A tyrosine, with its broad ring and hydrogen-bonding hydroxyl, is the most distinctive residue of this site on the thiosulfate sulfurtransferase GlpE from Usitatibacter. All structures and binding effects described here come from computation, and none has been measured.

The target sequence is: MANAPVVREIPATELKAMFDRGETFELIDVRTRAERSIAEIHGSRLLDQGSYDALTQLDHDTPLVFTCHHGERSRQAAQHFAQLGFENVSNVSDGIDGWSLSVDPGVRRY

The starting design, a 74-residue minibinder, is: MPNPRFSSREEAVAEMERQMRKYGVSREASELIMFRVKLFADEAGDDSEEGLSFYYRFFRRLLQRHLRRRRRRQ

Structure prediction before any mutation:
């Protein structure tokens, strides 16, 4: 049985570097709507049933980056999309908490 | 067709997992199904008995679709 592509684990500082280099990717926030109302990473989209359907229609070479609060929920989402056939999937291993601490202190911690 | 009643998300998930084992759903397919169920439940945000019943019915639709697709591939 063939294994899904490996999900890359990246720190929030690498996500910042990807933005700074002008890389094209989908940044997906897998937290709840309530959590997103507290704080969010600019340029991210919330994963819900509608955005899930939209993402599954993308070409499988589309770069996807997943984030949540600390990286655990988003790792599961990243693995899910890798199993669907996406070839370029990354998880922000320290989540929005790491983004707040290391990149943008204006993003509220909770 | 029985419509089980759940008092917690944990109870509902346990029953969904039991059914997937009953029908021989692989671990990988079970994870795919449960991802969609969790996304649905998180979006709805209602863990009352009625809300859990909705999550269970959504799970049942996904399970039946999986079993139909598996049959065609065999």
């Amino acid at each position: 049985m063939a294994n899904a592509p490996v999900v890359r684990e990246i720190p929030a500082t690498e996500l910042k570097a990807m933005f700074d280099r002008g890389e094209t990717f989908e940044l997906i926030d897998v937290r709840t709507r309530a959590e997103r109302s507290i704080a969010e990473i600019h340029g991210s989209r919330l994963l819900d049933q509608g955005s899930y359907d939209a993402l599954t229609q993308l070409d499988h070479d589309t770069p996807l980056v997943f984030t949540c609060h600390h990286g655990e929920r988003s790792r599961q989402a990243a693995q899910h999309f890798a199993q669907l056939g996406f070839e370029n999937v990354s998880n922000v291993s320290d989540g929005i908490d790491g983004w707040s601490l290391s990149v943008d202190p204006g993003v509220r911690r909770y | 067709m029985p419509n089980p009643r759940f008092s917690s998300r944990e109870e509902a998930v346990a029953e969904m997992e039991r059914q997937m084992r009953k029908y021989g759903v692989s671990r990988e397919a079970s994870e795919l199904i449960m991802f969609r169920v969790k996304l649905f439940a998180d979006e709805a945000g209602d863990d009352s008995e009625e809300g859990l019943s909705f999550y269970y019915r959504f799970f049942r639709r996904l399970l039946q679709r999986h079993l139909r697709r598996r049959r065609r591939r065999q």

That tyrosine, the target's Y52, lies in a helix. Every mutation is made in the binder, and each trial is compared with the parent sequence, the best design so far. The first parent has no reliably modelled position on the target.

Could you say whether F to N at position 35 with R to V at position 36 is predicted to favour binding?

Result: No, it is unfavourable. Both positions are in the binder's second helix. Neither design docks convincingly, so contacts cannot explain the decline.

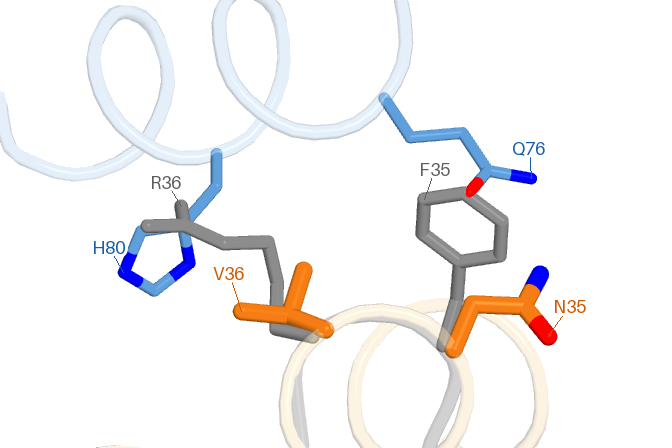
Binder F35N and R36V near target Q76 and H80, with old side chains gray, new ones orange and target residues blue. Here and below, any dashes link polar atoms that lie close in one sampled model; the description keeps to bonds found in a majority of the models.

True or false: F to A at position 35 with F to Q at position 40 weakens predicted binding.

Result: True. Two aromatic rings leave the second helix, but the placement stays uncertain and no lost contact can be identified.

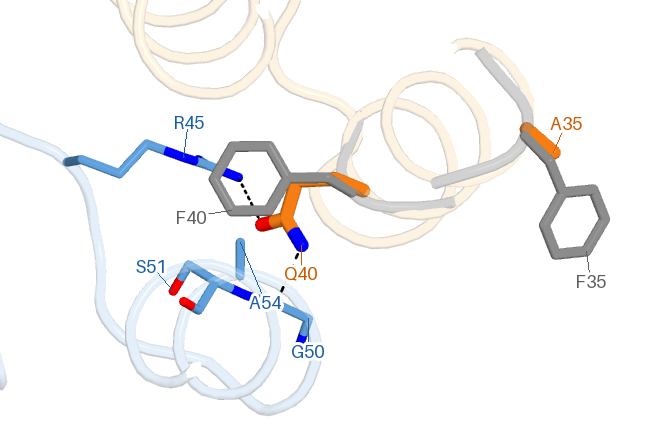
Binder F35A and F40Q with target R45, G50, S51 and A54.

What affinity change is expected from L to K at position 32 with F to W at position 35?

Result: A decrease. With an added charge and a larger ring, the binder still finds no dependable pose, leaving the cause unclear.

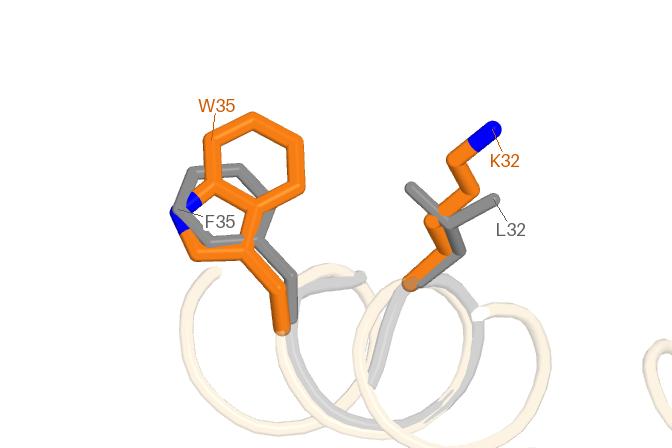
Binder L32K and F35W, with no target residue near enough to draw.

Claim: E to L at position 28 with L to H at position 32 improves predicted binding. Agree or disagree?

Result: Agree, and greatly. A defined pose appears. Binder H32 hydrogen-bonds to target Y52 and rests against Y52 and L84, while binder L28 grazes L84. Histidine offers both a ring and polar nitrogens, which plausibly suits a tyrosine, although either mutation may contribute. This becomes the parent sequence.

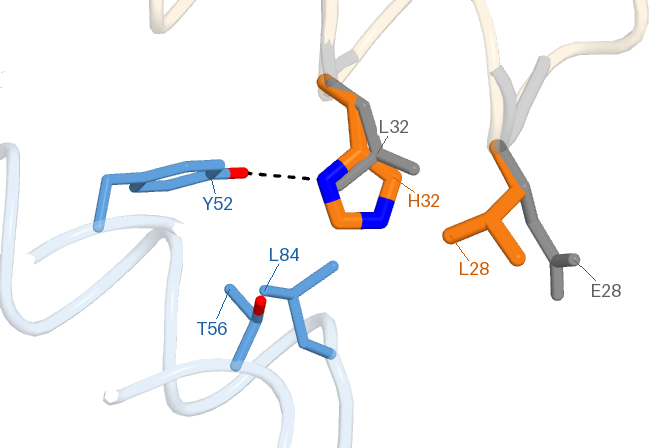
Binder E28L and L32H with target Y52, T56 and L84.

Is E to K at position 31 with F to G at position 54 a favourable change for modelled binding?

Result: Yes. Binder E31 only brushes target H80 and Q83, whereas K31 hydrogen-bonds to Q83, and binder H32 now also meets target T56. Position 54, in the third helix, has no lasting target contact either way. Lysine's long reach may help, but its effect is not isolated. Both mutations are kept.

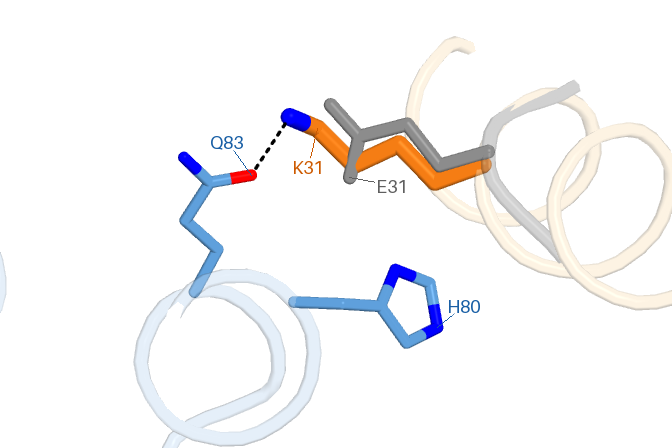
Binder E31K with target H80 and Q83.

True or false: F to Y at position 35 with D to G at position 42 makes a weaker predicted binder.

Result: True. Binder Y35 lies against target L47, Y52, A77 and H80, as F35 does, and position 42 still just reaches target T32. Binder K38 even gains a hydrogen bond to target Q76. The contacts do not explain the loss; a partly buried hydroxyl or a helix-loosening glycine might.

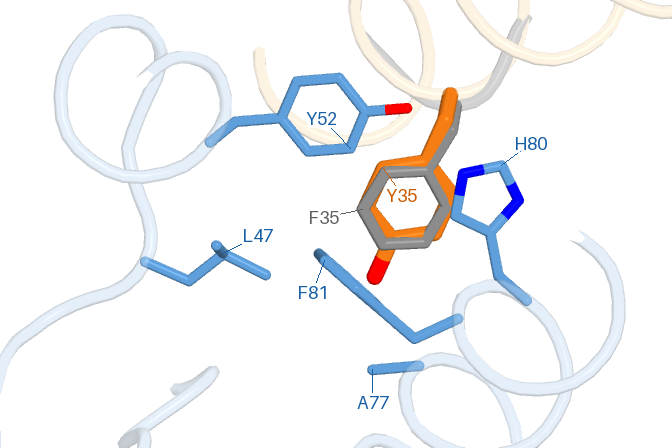
Binder F35Y with target L47, Y52, A77, H80 and F81.

How is affinity expected to change with F to L at position 35 and F to I at position 58?

Result: It falls sharply, and the pose becomes unreliable. In the parent sequence, F35 fills the patch beside target Y52, and F58 leans on target Q49 from the third helix. Smaller, branched side chains may cover these surfaces less well than flat rings.

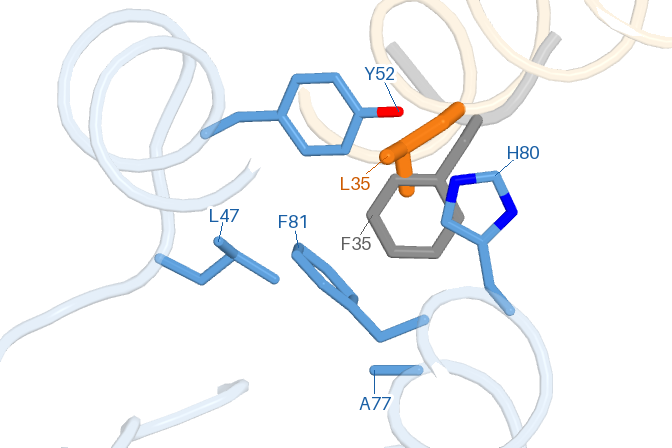
Binder F35L with target L47, Y52, A77, H80 and F81.

Claim: F to M at position 35 with R to Y at position 36 beats the parent sequence in predicted binding. Agree or disagree?

Result: Disagree; it is far worse, with no trustworthy placement. The parent's R36 hydrogen-bonds to target Q49, lies along Q49 and Y52, and forms a salt bridge with D53. Tyrosine cannot supply that charge, and methionine lacks the ring of F35, so either could be responsible.

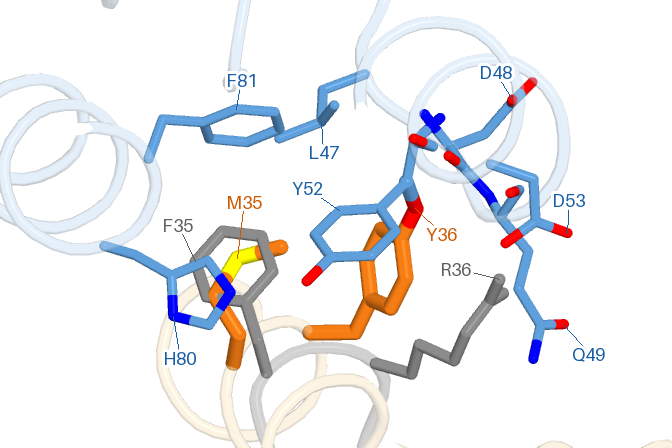
Binder F35M and R36Y with target L47, Q49, Y52, D53 and H80.

Would K to H at position 38 with D to L at position 42 be favourable for computed binding?

Result: Yes. Position 38 only skims target Q76, before and after. Binder D42 hardly reaches target T32, but L42 settles against R31 and R73. Arginine has a hydrocarbon stem beneath its charged tip, so leucine there is a plausible source of the gain. Both mutations join the parent sequence.

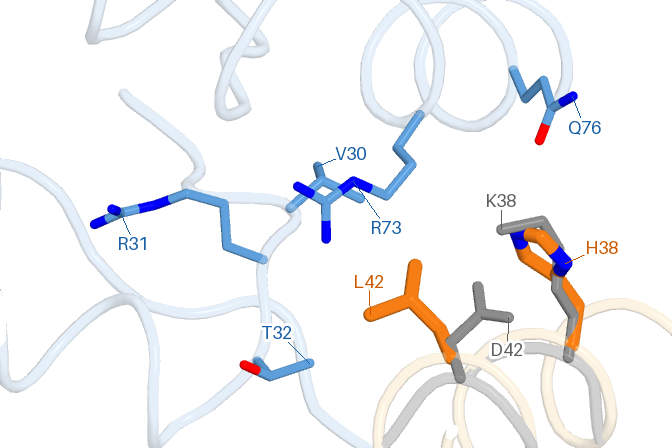
Binder K38H and D42L with target V30, R31, T32, R73 and Q76.

True or false: F to Q at position 35 with L to I at position 42 weakens modelled binding.

Result: True, severely, and the docking is no longer dependable. Polar glutamine probably suits the largely nonpolar patch under binder F35 poorly, while isoleucine may not reproduce the fit of L42 against target R31 and R73.

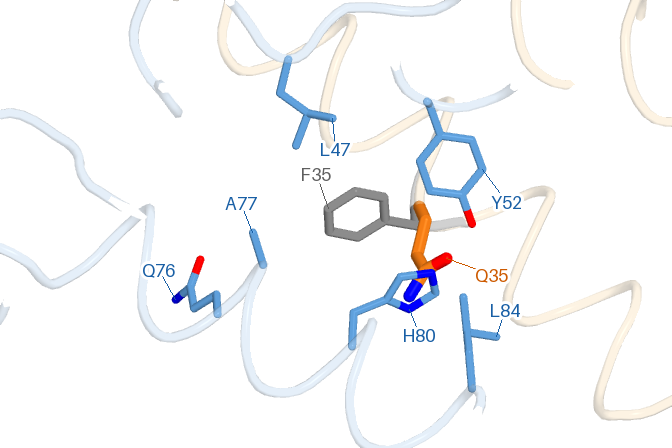
Binder F35Q with target L47, Y52, A77, H80 and L84.

What is the expected affinity change for K to R at position 31 with E to I at position 43?

Result: A large decrease, in a different pose. Binder R31 gives up the bond to target Q83 and forms a salt bridge with target E35, but also sits against the like-charged R73. The parent's E43 lies against target T32 and R33 and hydrogen-bonds to the R33 backbone. Isoleucine's side chain cannot do that, and I43 ends up by target H80.

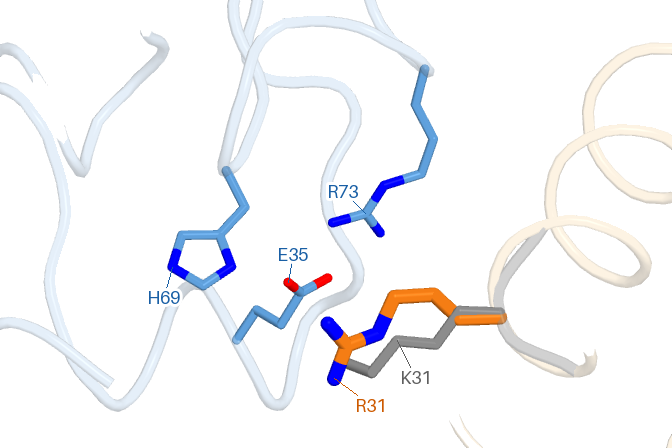
Binder K31R with target E35, H69 and R73.

Claim: L to A at position 28 with E to K at position 43 gives a better predicted binder. Agree or disagree?

Result: Disagree; it is much worse. Binder A28 loses the light touch on target L84, K43 merely grazes target T32, and binder L39 loses contact with target Y52. The backbone bond to target R33 is gone, and a positive charge is probably unwelcome near that arginine.

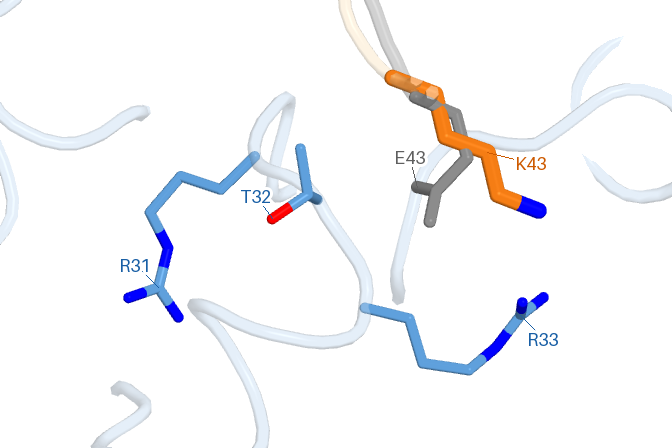
Binder E43K with target R31, T32 and R33.

Could you say whether L to I at position 42 with E to M at position 43 favours predicted binding?

Result: No, it is strongly unfavourable. Binder I42 only brushes target V30, T32 and R73, where L42 sits firmly against R31 and R73. Binder M43 contacts target R31 and T32 but lacks the bond to R33. Nonpolar bulk alone seems insufficient here.

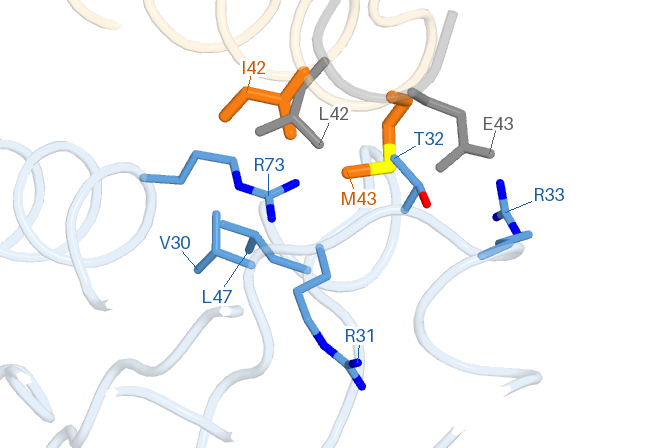
Binder L42I and E43M with target V30, R31, T32, R33 and R73.

True or false: R to Q at position 36 with E to R at position 43 lowers predicted affinity.

Result: True, by a wide margin, and the binder docks differently. Its Q36 bonds to target Q76 in place of Q49 and D53, while its R43 lies against target Y52 and H80. Losing the original charges may remove what holds the helix in register.

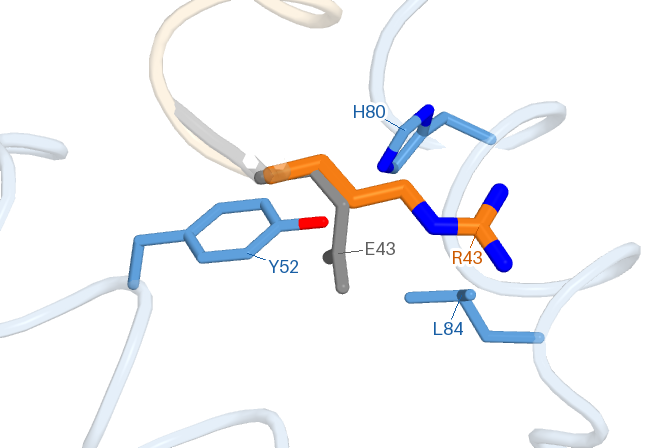
Binder E43R with target Y52, H80 and L84.

What should happen to computed affinity with H to S at position 38 and F to Q at position 58?

Result: It decreases. Neither new residue keeps a steady contact, so the touches on target Q76 and Q49 disappear. Binder L39 trades target Y52 for D48, and binder F40 and L42 pick up target Q49 and V30, apparently without making up the loss.

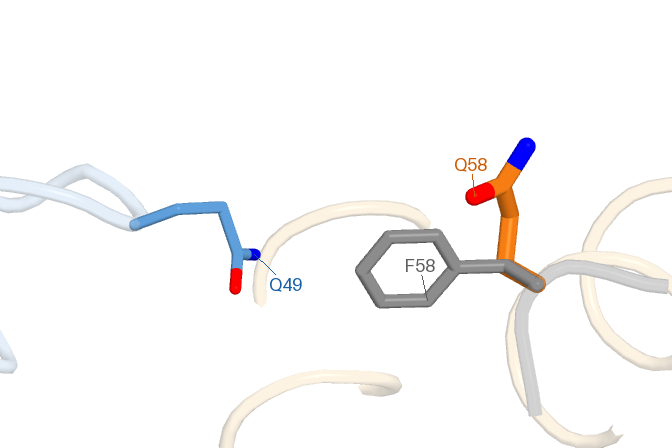
Binder F58Q with target Q49.

Claim: F to L at position 35 with R to Q at position 36 strengthens modelled binding. Agree or disagree?

Result: Disagree; it is far weaker, and no convincing pose remains. Leucine keeps the nonpolar character and glutamine can hydrogen-bond, but the pair lacks both the ring beside target Y52 and the charge facing D53.

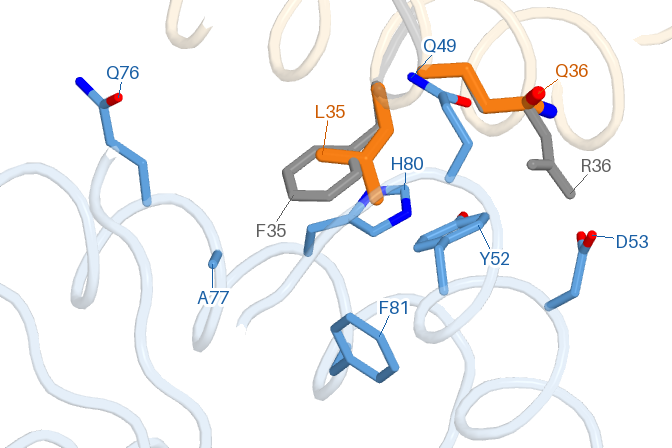
Binder F35L and R36Q with target Q49, Y52, D53, A77 and H80.

Is R to A at position 36 with E to T at position 43 predicted to be favourable?

Result: No, it is very unfavourable, and the pose shifts. Binder A36 keeps only its contact with target Y52. Binder T43 leaves target R33 for V30, R31 and a hydrogen bond to the L47 backbone. Although binder L39 and F40 gain contacts, H32 loses its bond to Y52 and its contact with L84, and F35 leaves L47. The shorter side chains probably let the helix slide.

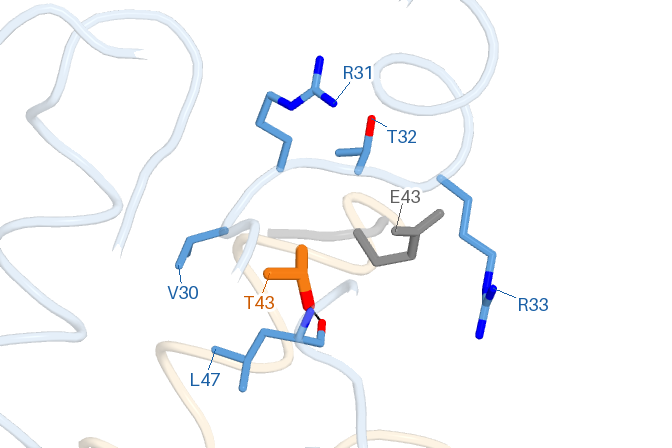
Binder E43T with target V30, R31, T32, R33 and L47.

The best design overall carries L28, K31, H32, H38, L42 and G54. It has a confidently modelled interface and is predicted to bind far better than the start.

Its sequence is: MPNPRFSSREEAVAEMERQMRKYGVSRLASKHIMFRVHLFALEAGDDSEEGLSGYYRFFRRLLQRHLRRRRRRQ

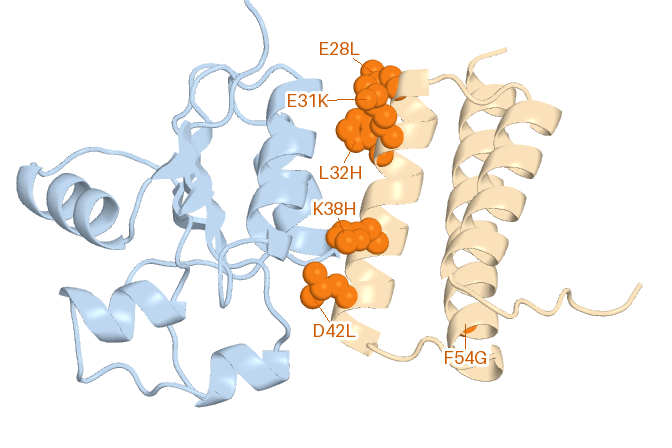
The final complex, with the target pale blue, the binder pale orange and mutated side chains as orange spheres.

What does this target want from a binder? The predictions favour one helix laid across target Y52, though the mutations come in pairs and individual roles remain inferences. At the centre, they favour phenylalanine at binder position 35 against target L47, Y52, A77 and H80, with leucine at 39 against L47 and Y52. Around these, they favour histidine at 32 bonding to Y52, arginine at 36 reaching Q49 and D53, and lysine at 31 bonding to Q83. Farther along, they favour leucine at 42 against R31 and R73, glutamate at 43 bonding to the R33 backbone, and an aromatic ring at 58 over Q49.

The changes to avoid, on these predictions, are replacing F35, even with tyrosine, removing the positive charge at 36, putting isoleucine at 42, and making 43 positive, nonpolar or short. New contacts are not enough when they come at the cost of this arrangement.